# Binding an exposed strand and its neighbouring helix

How can a small protein cover an oily patch while satisfying the backbone groups and charges around it? That was the problem posed by an OmpR/PhoB-type domain-containing protein from Actinomycetes, where a strand lay beside a helix, bordered by acidic and basic side chains. Every structure and binding outcome here was a computational estimate, and none was measured.

Target sequence: MNVLRLLVVEGRAAPPITADVKEDWVRPPVSKADLMARIAALRARSDVYAVPHVDPVGVLRYGSQSVTVSAIGTAVLSRLAADFGVLVEREELLGLLPGNDGDRNALDLQIMRLRRRIGPLGLGIRTVRGRGYVLVPQSSEETA

Starting binder: QPLISIDEIKELTEEQKEDLKDIVEVARKQKVEVLLMIGEFPAPPSARNLPPRYRGRGIYFFIVNGKLVRLDLDDPEGLEELEKILRQ

Folding the sequences together gives this model.
Amino acid sequence: MNVLRLLVVEGRAAPPITADVKEDWVRPPVSKADLMARIAALRARSDVYAVPHVDPVGVLRYGSQSVTVSAIGTAVLSRLAADFGVLVEREELLGLLPGNDGDRNALDLQIMRLRRRIGPLGLGIRTVRGRGYVLVPQSSEETA
Amino acid sequence: QPLISIDEIKELTEEQKEDLKDIVEVARKQKVEVLLMIGEFPAPPSARNLPPRYRGRGIYFFIVNGKLVRLDLDDPEGLEELEKILRQ
Repeated sequence: MNVLRLLVVEGRAAPPITADVKEDWVRPPVSKADLMARIAALRARSDVYAVPHVDPVGVLRYGSQSVTVSAIGTAVLSRLAADFGVLVEREELLGLLPGNDGDRNALDLQIMRLRRRIGPLGLGIRTVRGRGYVLVPQSSEETA
Repeated sequence: QPLISIDEIKELTEEQKEDLKDIVEVARKQKVEVLLMIGEFPAPPSARNLPPRYRGRGIYFFIVNGKLVRLDLDDPEGLEELEKILRQ
């Protein structure tokens, strides 16, 4: 669970003192643009040490966001998340698919589906040509 | 626990209702879960174990999947949920 906390301080009350990276405050009036920026900043500092986690029922959590994935996608993503930022060989991932027969097209399809599903959470899957795949933060991938 | 319409929350001013609508929309678009406290409302007696900044100076909401849940601190389940959020 990664719940952000926002304290809406009314009137002239003194704002709270907080050292918690998941907590911030605002005093109305506040524009929607300023709210977006504050919540984005809360999310960003809460996510600094985020590691993706996939539970047995297929929910991926990364920082303060979550998304569901398919049962087959869960197996592949869980293996990639176990070594977040580290190459996982293609043959190892193939062994996780139903039938366990090394169908490269099935793995490529799962990787393509996973990319679309997890991208909004700021995660990417980098292809290492001739080797396999690595789960990375999407901004890290773009900068490299 | 129960889903509520923001416009039906009688304890909030119209300005507070508009702020809450904006916060719910931003949380939905960013796909984040947010605990929110609004206003200067009397603390329920059961809130004594909370950090001072949470001891009854507001109405508490939990925003999840773009939906709004009011946390009732007089309800043991509502208080327990808030305490769980604060301990993470």

The 88-residue binder paired its first strand with target Leu4 to Val8 and laid its first helix against target Leu35, Met36 and Ile39. Each variant was built on, and compared with, the best design so far: the incumbent.

## 1. Q30E and K31N

Binder Gln30, on the first helix, hydrogen-bonded to the backbone of target Met36 and touched Ala40, while binder Lys31 grazed target Ser64. Under this variant, the predicted interaction was essentially unaffected. The pose shifted, and Glu30 traded its old bond for a salt bridge to target Arg43, perhaps an even exchange. Asn31 made no lasting contact.

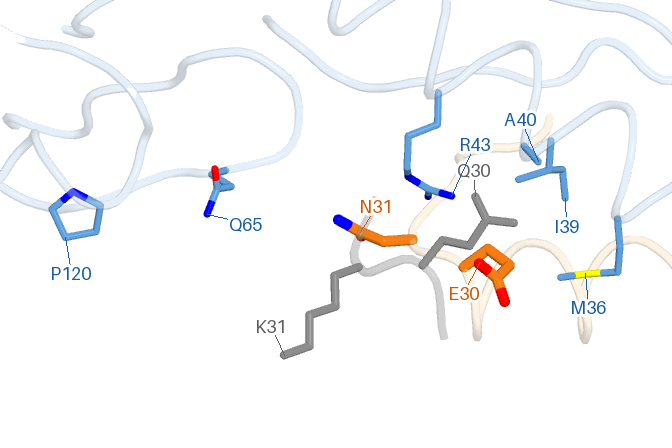
Q30E and K31N with target Met36, Ile39, Ala40 and Arg43; old side chains are gray, new ones orange and target residues blue. Each close-up shows one of several predicted models, with close polar atoms joined by dashes; the text follows the consensus of the predictions, so the two can differ.

## 2. E25Q

Binder Glu25, on the same helix, formed a salt bridge with target Lys32. With E25Q, modelled binding was preserved. The pose moved and Gln25 lost touch with the target, suggesting that the bridge was dispensable.

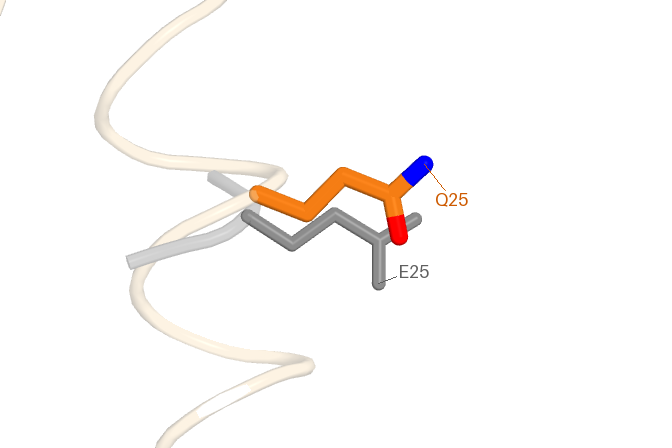
E25Q, with the old binder overlaid on the new pose and no target residue near enough to draw.

## 3. Q30N

This edit shortened the binder amide that reached the backbone of target Met36. My read of the prediction: probably no real difference in affinity. In a shifted pose, Asn30 touched target Ile39 and made a backbone hydrogen bond with Arg43, apparently an adequate replacement.

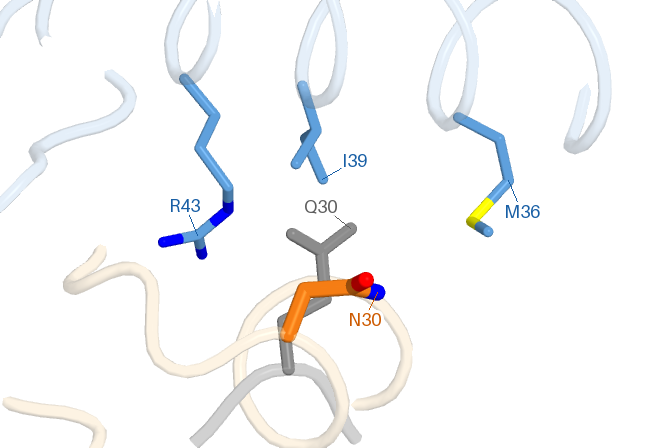
Q30N with target Met36, Ile39 and Arg43, the old binder overlaid on the new pose.

## 4. V34Y and F62Y

Binder Val34, on the first strand, touched target Leu4, and binder Phe62, on the second, touched target Val3. Predicted binding trailed the incumbent's by a wide margin. No reliable pose emerged. Tyrosine might have crowded position 34, or either hydroxyl might have been buried without a partner.

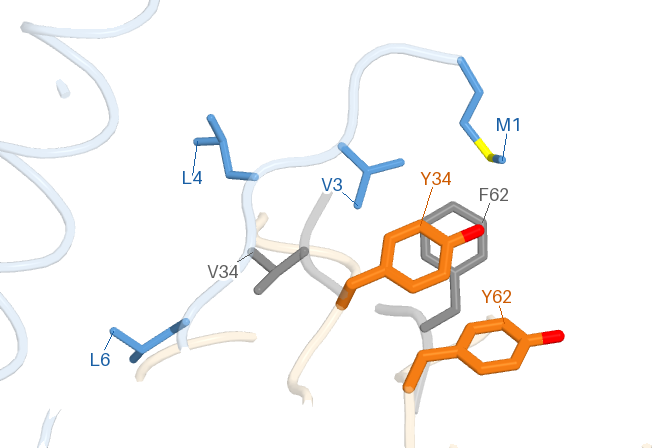
V34Y and F62Y with target Met1, Val3, Leu4 and Leu6.

## 5. V26L and Q30W

Binder Val26 rested on target Met36 and Ile39, a helical turn from binder Gln30 and its bond to the Met36 backbone. The computed interaction was strongly disfavoured. The binder could not be placed confidently; enlarging both residues may have overfilled the space between the helices.

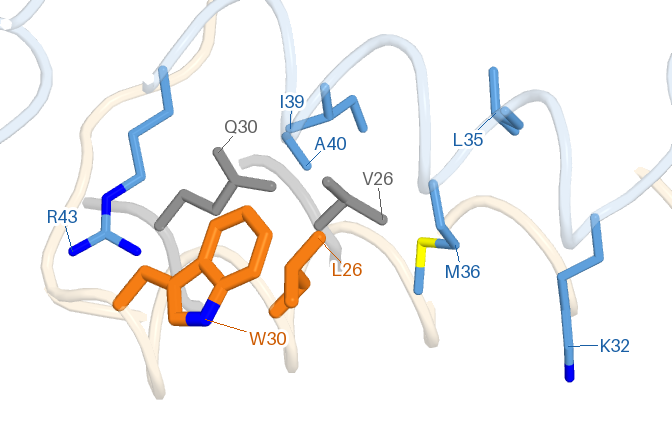
V26L and Q30W with target Leu35, Met36, Ile39, Ala40 and Arg43.

## 6. Q88F

The binder's terminal Gln88 touched target Met1 and hydrogen-bonded to the backbones of Asn2 and Val3. With Q88F, the predicted interaction was weakened. The pose became uncertain, possibly because a phenyl ring cannot supply an amide's hydrogen bonds.

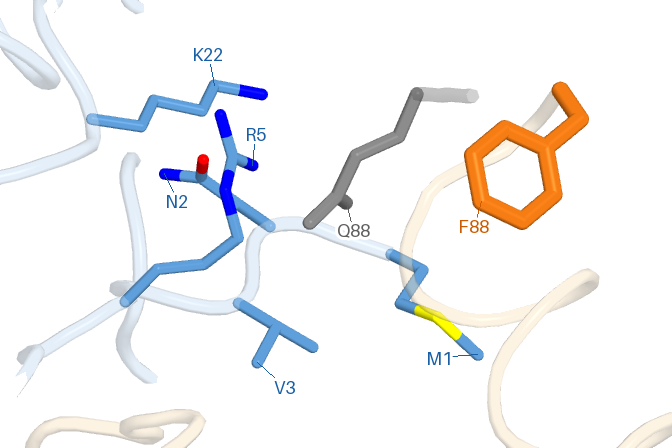
Q88F overlaid on the earlier pose, with target Met1, Asn2 and Val3.

## 7. D19N

Binder Asp19, on the first helix, touched target Pro28 and lay near the acidic Glu10. The model's verdict: probably a gain in affinity. Asn19 kept the proline contact, and binder Gln30 added a bond to the backbone of target Ala40. Removing charge repulsion without changing size was the likely benefit. D19N entered the incumbent.

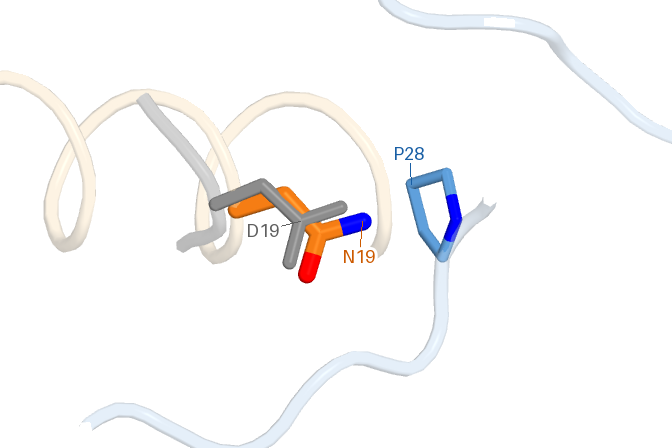
D19N with target Pro28.

## 8. E33D and R57F

Binder Glu33 touched target Val3 and paired with the backbone of Leu4; binder Arg57, in a loop, had no stable partner. Computed binding surpassed the incumbent's. Asp33 only brushed target Leu4, but Phe57 settled on Leu7, and binder Val34 and Met37 reached target Arg5. Covering the leucine with a ring plausibly helped, although neither edit was tested alone. Both were kept.

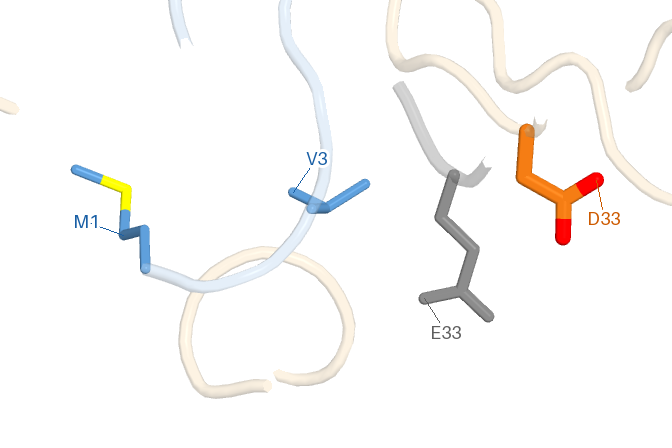
E33D with target Met1 and Val3.

## 9. Q30E

Binder Gln30 now bonded to the backbones of target Met36 and Ala40. Under Q30E, the predicted interaction was largely unaffected. Glu30 lost those bonds but lay against target Met36 and Ile39 and kept the backbone bond with Arg43, so the amide seemed optional.

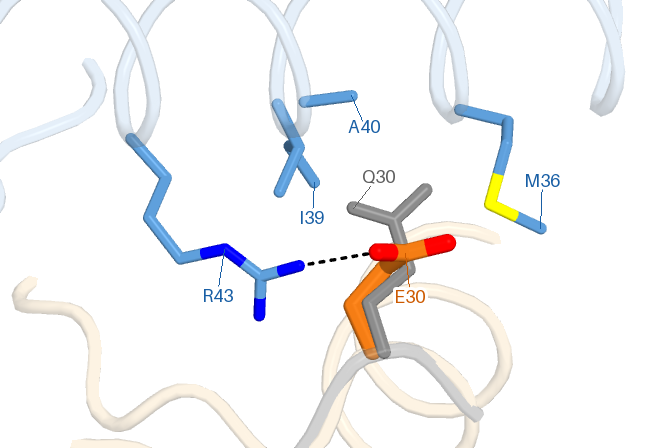
Q30E with target Met36, Ile39, Ala40 and Arg43.

## 10. V34L and R53E

Binder Val34 touched target Leu4 and Arg5. Binder Arg53, in a loop, formed a salt bridge with target Glu23 but sat near the like-charged Arg5. The modelled interaction was preserved. Leu34 touched target Leu4 and Leu6, while Glu53 disengaged. Better packing may have offset the lost bridge, and neither edit was kept.

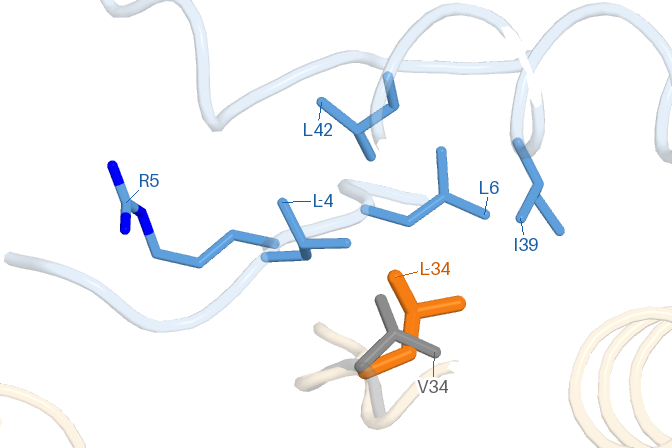
V34L with target Leu4, Arg5, Leu6, Ile39 and Leu42.

## 11. D22E and V32E

Binder Asp22 touched target Lys32, and binder Val32 skimmed target Leu4, Ile39 and Arg43. I read this prediction as no real change in affinity. Glu22 reached target Leu35 and Glu32 formed a salt bridge with Arg43. However, binder Glu25 and Gln16 lost their bonds to target Lys32 and Glu10, perhaps cancelling any benefit.

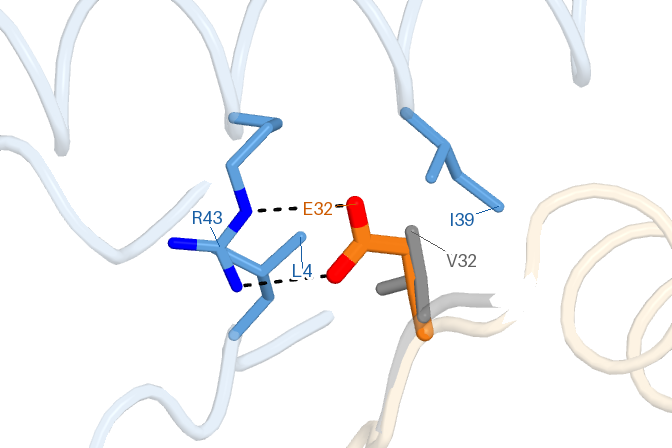
V32E with target Leu4, Ile39 and Arg43.

## 12. N19R and R53Y

Binder Asn19 touched target Pro28, and binder Arg53 paired with target Glu23. Predicted binding fell far behind the incumbent's. Yet Arg19 formed a salt bridge with target Glu10, and Tyr53 touched Leu7 and Pro16 and hydrogen-bonded to Glu23. Binder Ile23 did leave target Leu6, but the contacts did not explain so large a loss.

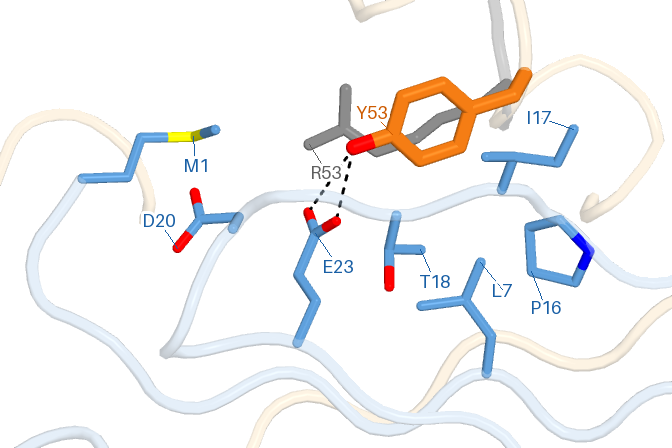
R53Y with target Leu7, Pro16, Thr18 and Glu23.

## 13. Q16E and F57R

Binder Gln16 hydrogen-bonded to target Glu10, and binder Phe57 covered target Leu7. Under this variant, the interaction was predicted to be heavily disfavoured. Glu16 set one acid against another, and Arg57 abandoned the leucine. Repulsion and lost hydrophobic cover could both have contributed.

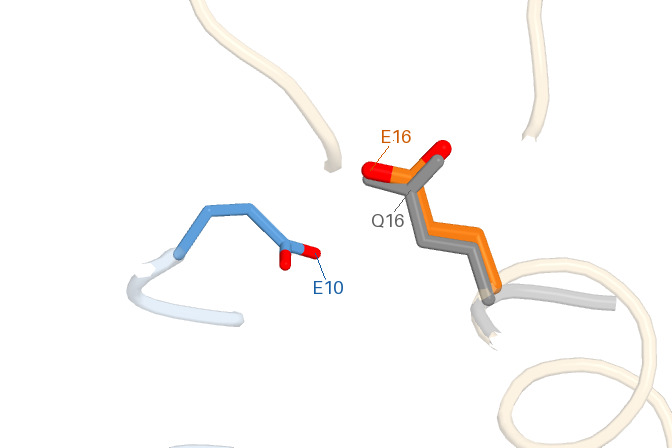
Q16E with target Glu10.

## 14. Q30R and E40F

Binder Gln30 bonded to the backbones of target Met36 and Ala40, while binder Glu40, just beyond the first strand, touched target Glu10. The computed interaction was greatly weakened. Arg30 retained only the backbone bond with target Arg43, and Phe40 touched Glu10 and Ala13. A long cation near arginine, or a ring against an acid, may have been a poor match.

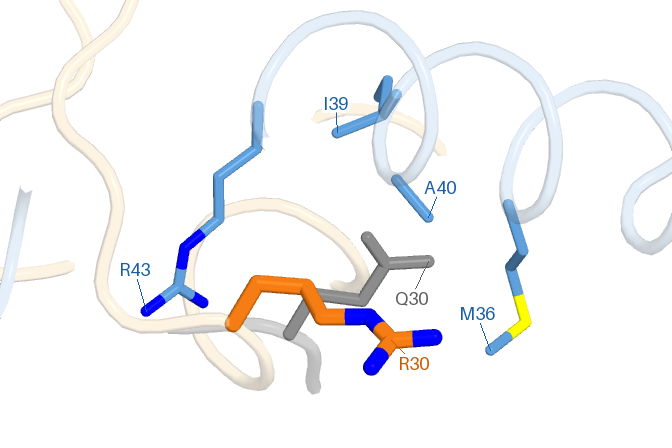
Q30R with target Met36, Ile39, Ala40 and Arg43.

## 15. V34L and E40D

Binder Val34 touched target Leu4 and Arg5, and binder Glu40 lay against target Glu10. My read of the model: probably a gain in affinity. Leu34 kept both contacts and added target Leu6, while Asp40 still touched Glu10. Fuller hydrophobic packing was a plausible cause, though the shorter acid may also have mattered. Both edits joined the incumbent.

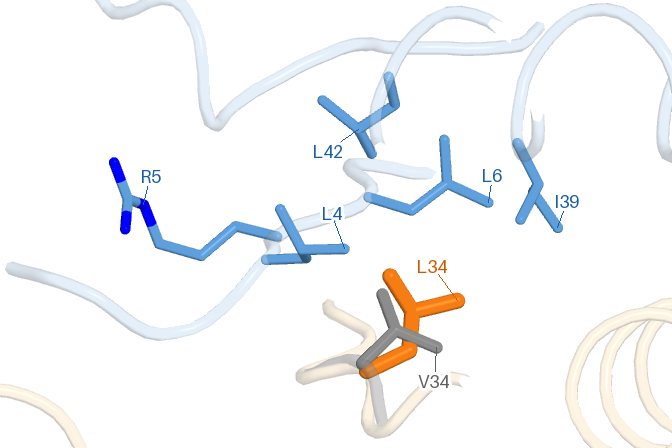
V34L with target Leu4, Arg5, Leu6, Ile39 and Leu42.

## 16. M37V

Binder Met37 paired with the backbones of target Leu6 and Val8 and touched Arg5 and Leu7. Predicted binding trailed the incumbent's. Val37 kept the pairing and the leucine contact but lost target Arg5, and binder Gln16 lost its bond to target Glu10. Methionine's flexible reach apparently mattered.

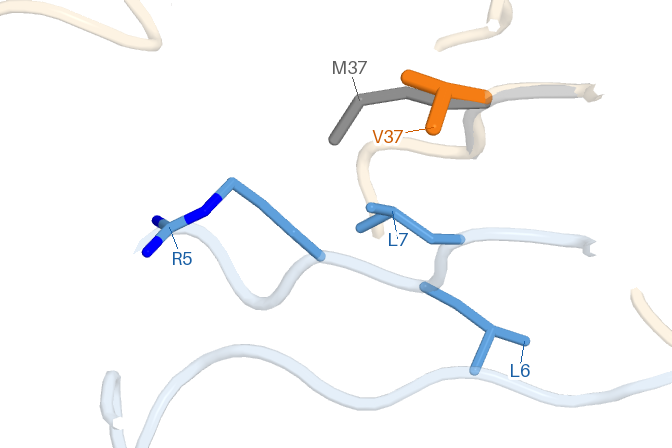
M37V with target Arg5, Leu6 and Leu7.

## 17. L34A and M37V

Binder Leu34 spanned target Leu4 to Leu6, and binder Met37 covered target Arg5 and Leu7. The modelled interaction was disfavoured. Ala34 made only backbone bonds, with target Leu4 and Leu6, and Val37 merely grazed Val8 and Glu10. Lost packing was the likely cause, but M37V alone had already scored a predicted loss, leaving alanine's share unclear.

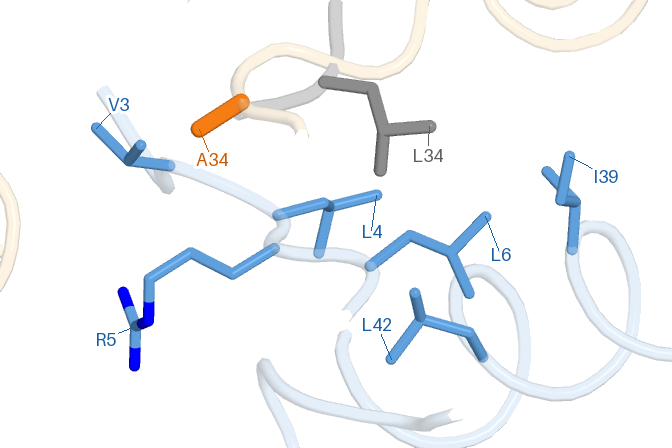
L34A with target Leu4, Arg5, Leu6, Ile39 and Leu42.

## What this target wanted

The best design was variant 15, carrying D19N, E33D, V34L, E40D and R57F. Its predicted binding far exceeded that of the starting design, and its interface was modelled with confidence.

Final binder: QPLISIDEIKELTEEQKENLKDIVEVARKQKVDLLLMIGDFPAPPSARNLPPRYRGFGIYFFIVNGKLVRLDLDDPEGLEELEKILRQ

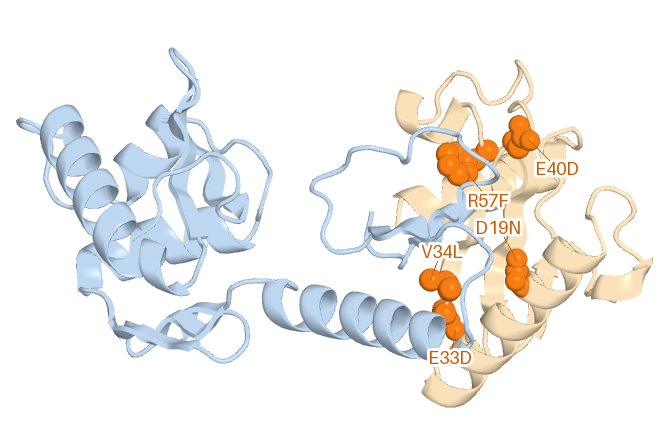
The final complex, with the target pale blue, the binder pale orange and side chains changed from the start as orange spheres.

The predictions favoured a paired strand reinforced by hydrophobic side chains: binder Leu34 against target Leu4 and Leu6, Met37 across Arg5 and Leu7, and Phe57 over Leu7 and Val9. Of these, only Met37 was tested by itself. Binder Ile23 and Val26 covered the target helix, and Tyr54 hydrogen-bonded to target Arg5 and Glu23.

Near target Glu10, the models favoured neutral amides at binder positions 19 and, less certainly, 16, although an acid was accepted at 40. Position 30 tolerated glutamine, asparagine or glutamate, and glutamine was preferred to phenylalanine at 88.

The predictions argued against shortening Met37, and against combinations placing tyrosine at 34 and 62, tryptophan or arginine at 30, or arginine at 19 with tyrosine at 53. No variant that added a salt bridge through an edited residue improved predicted binding.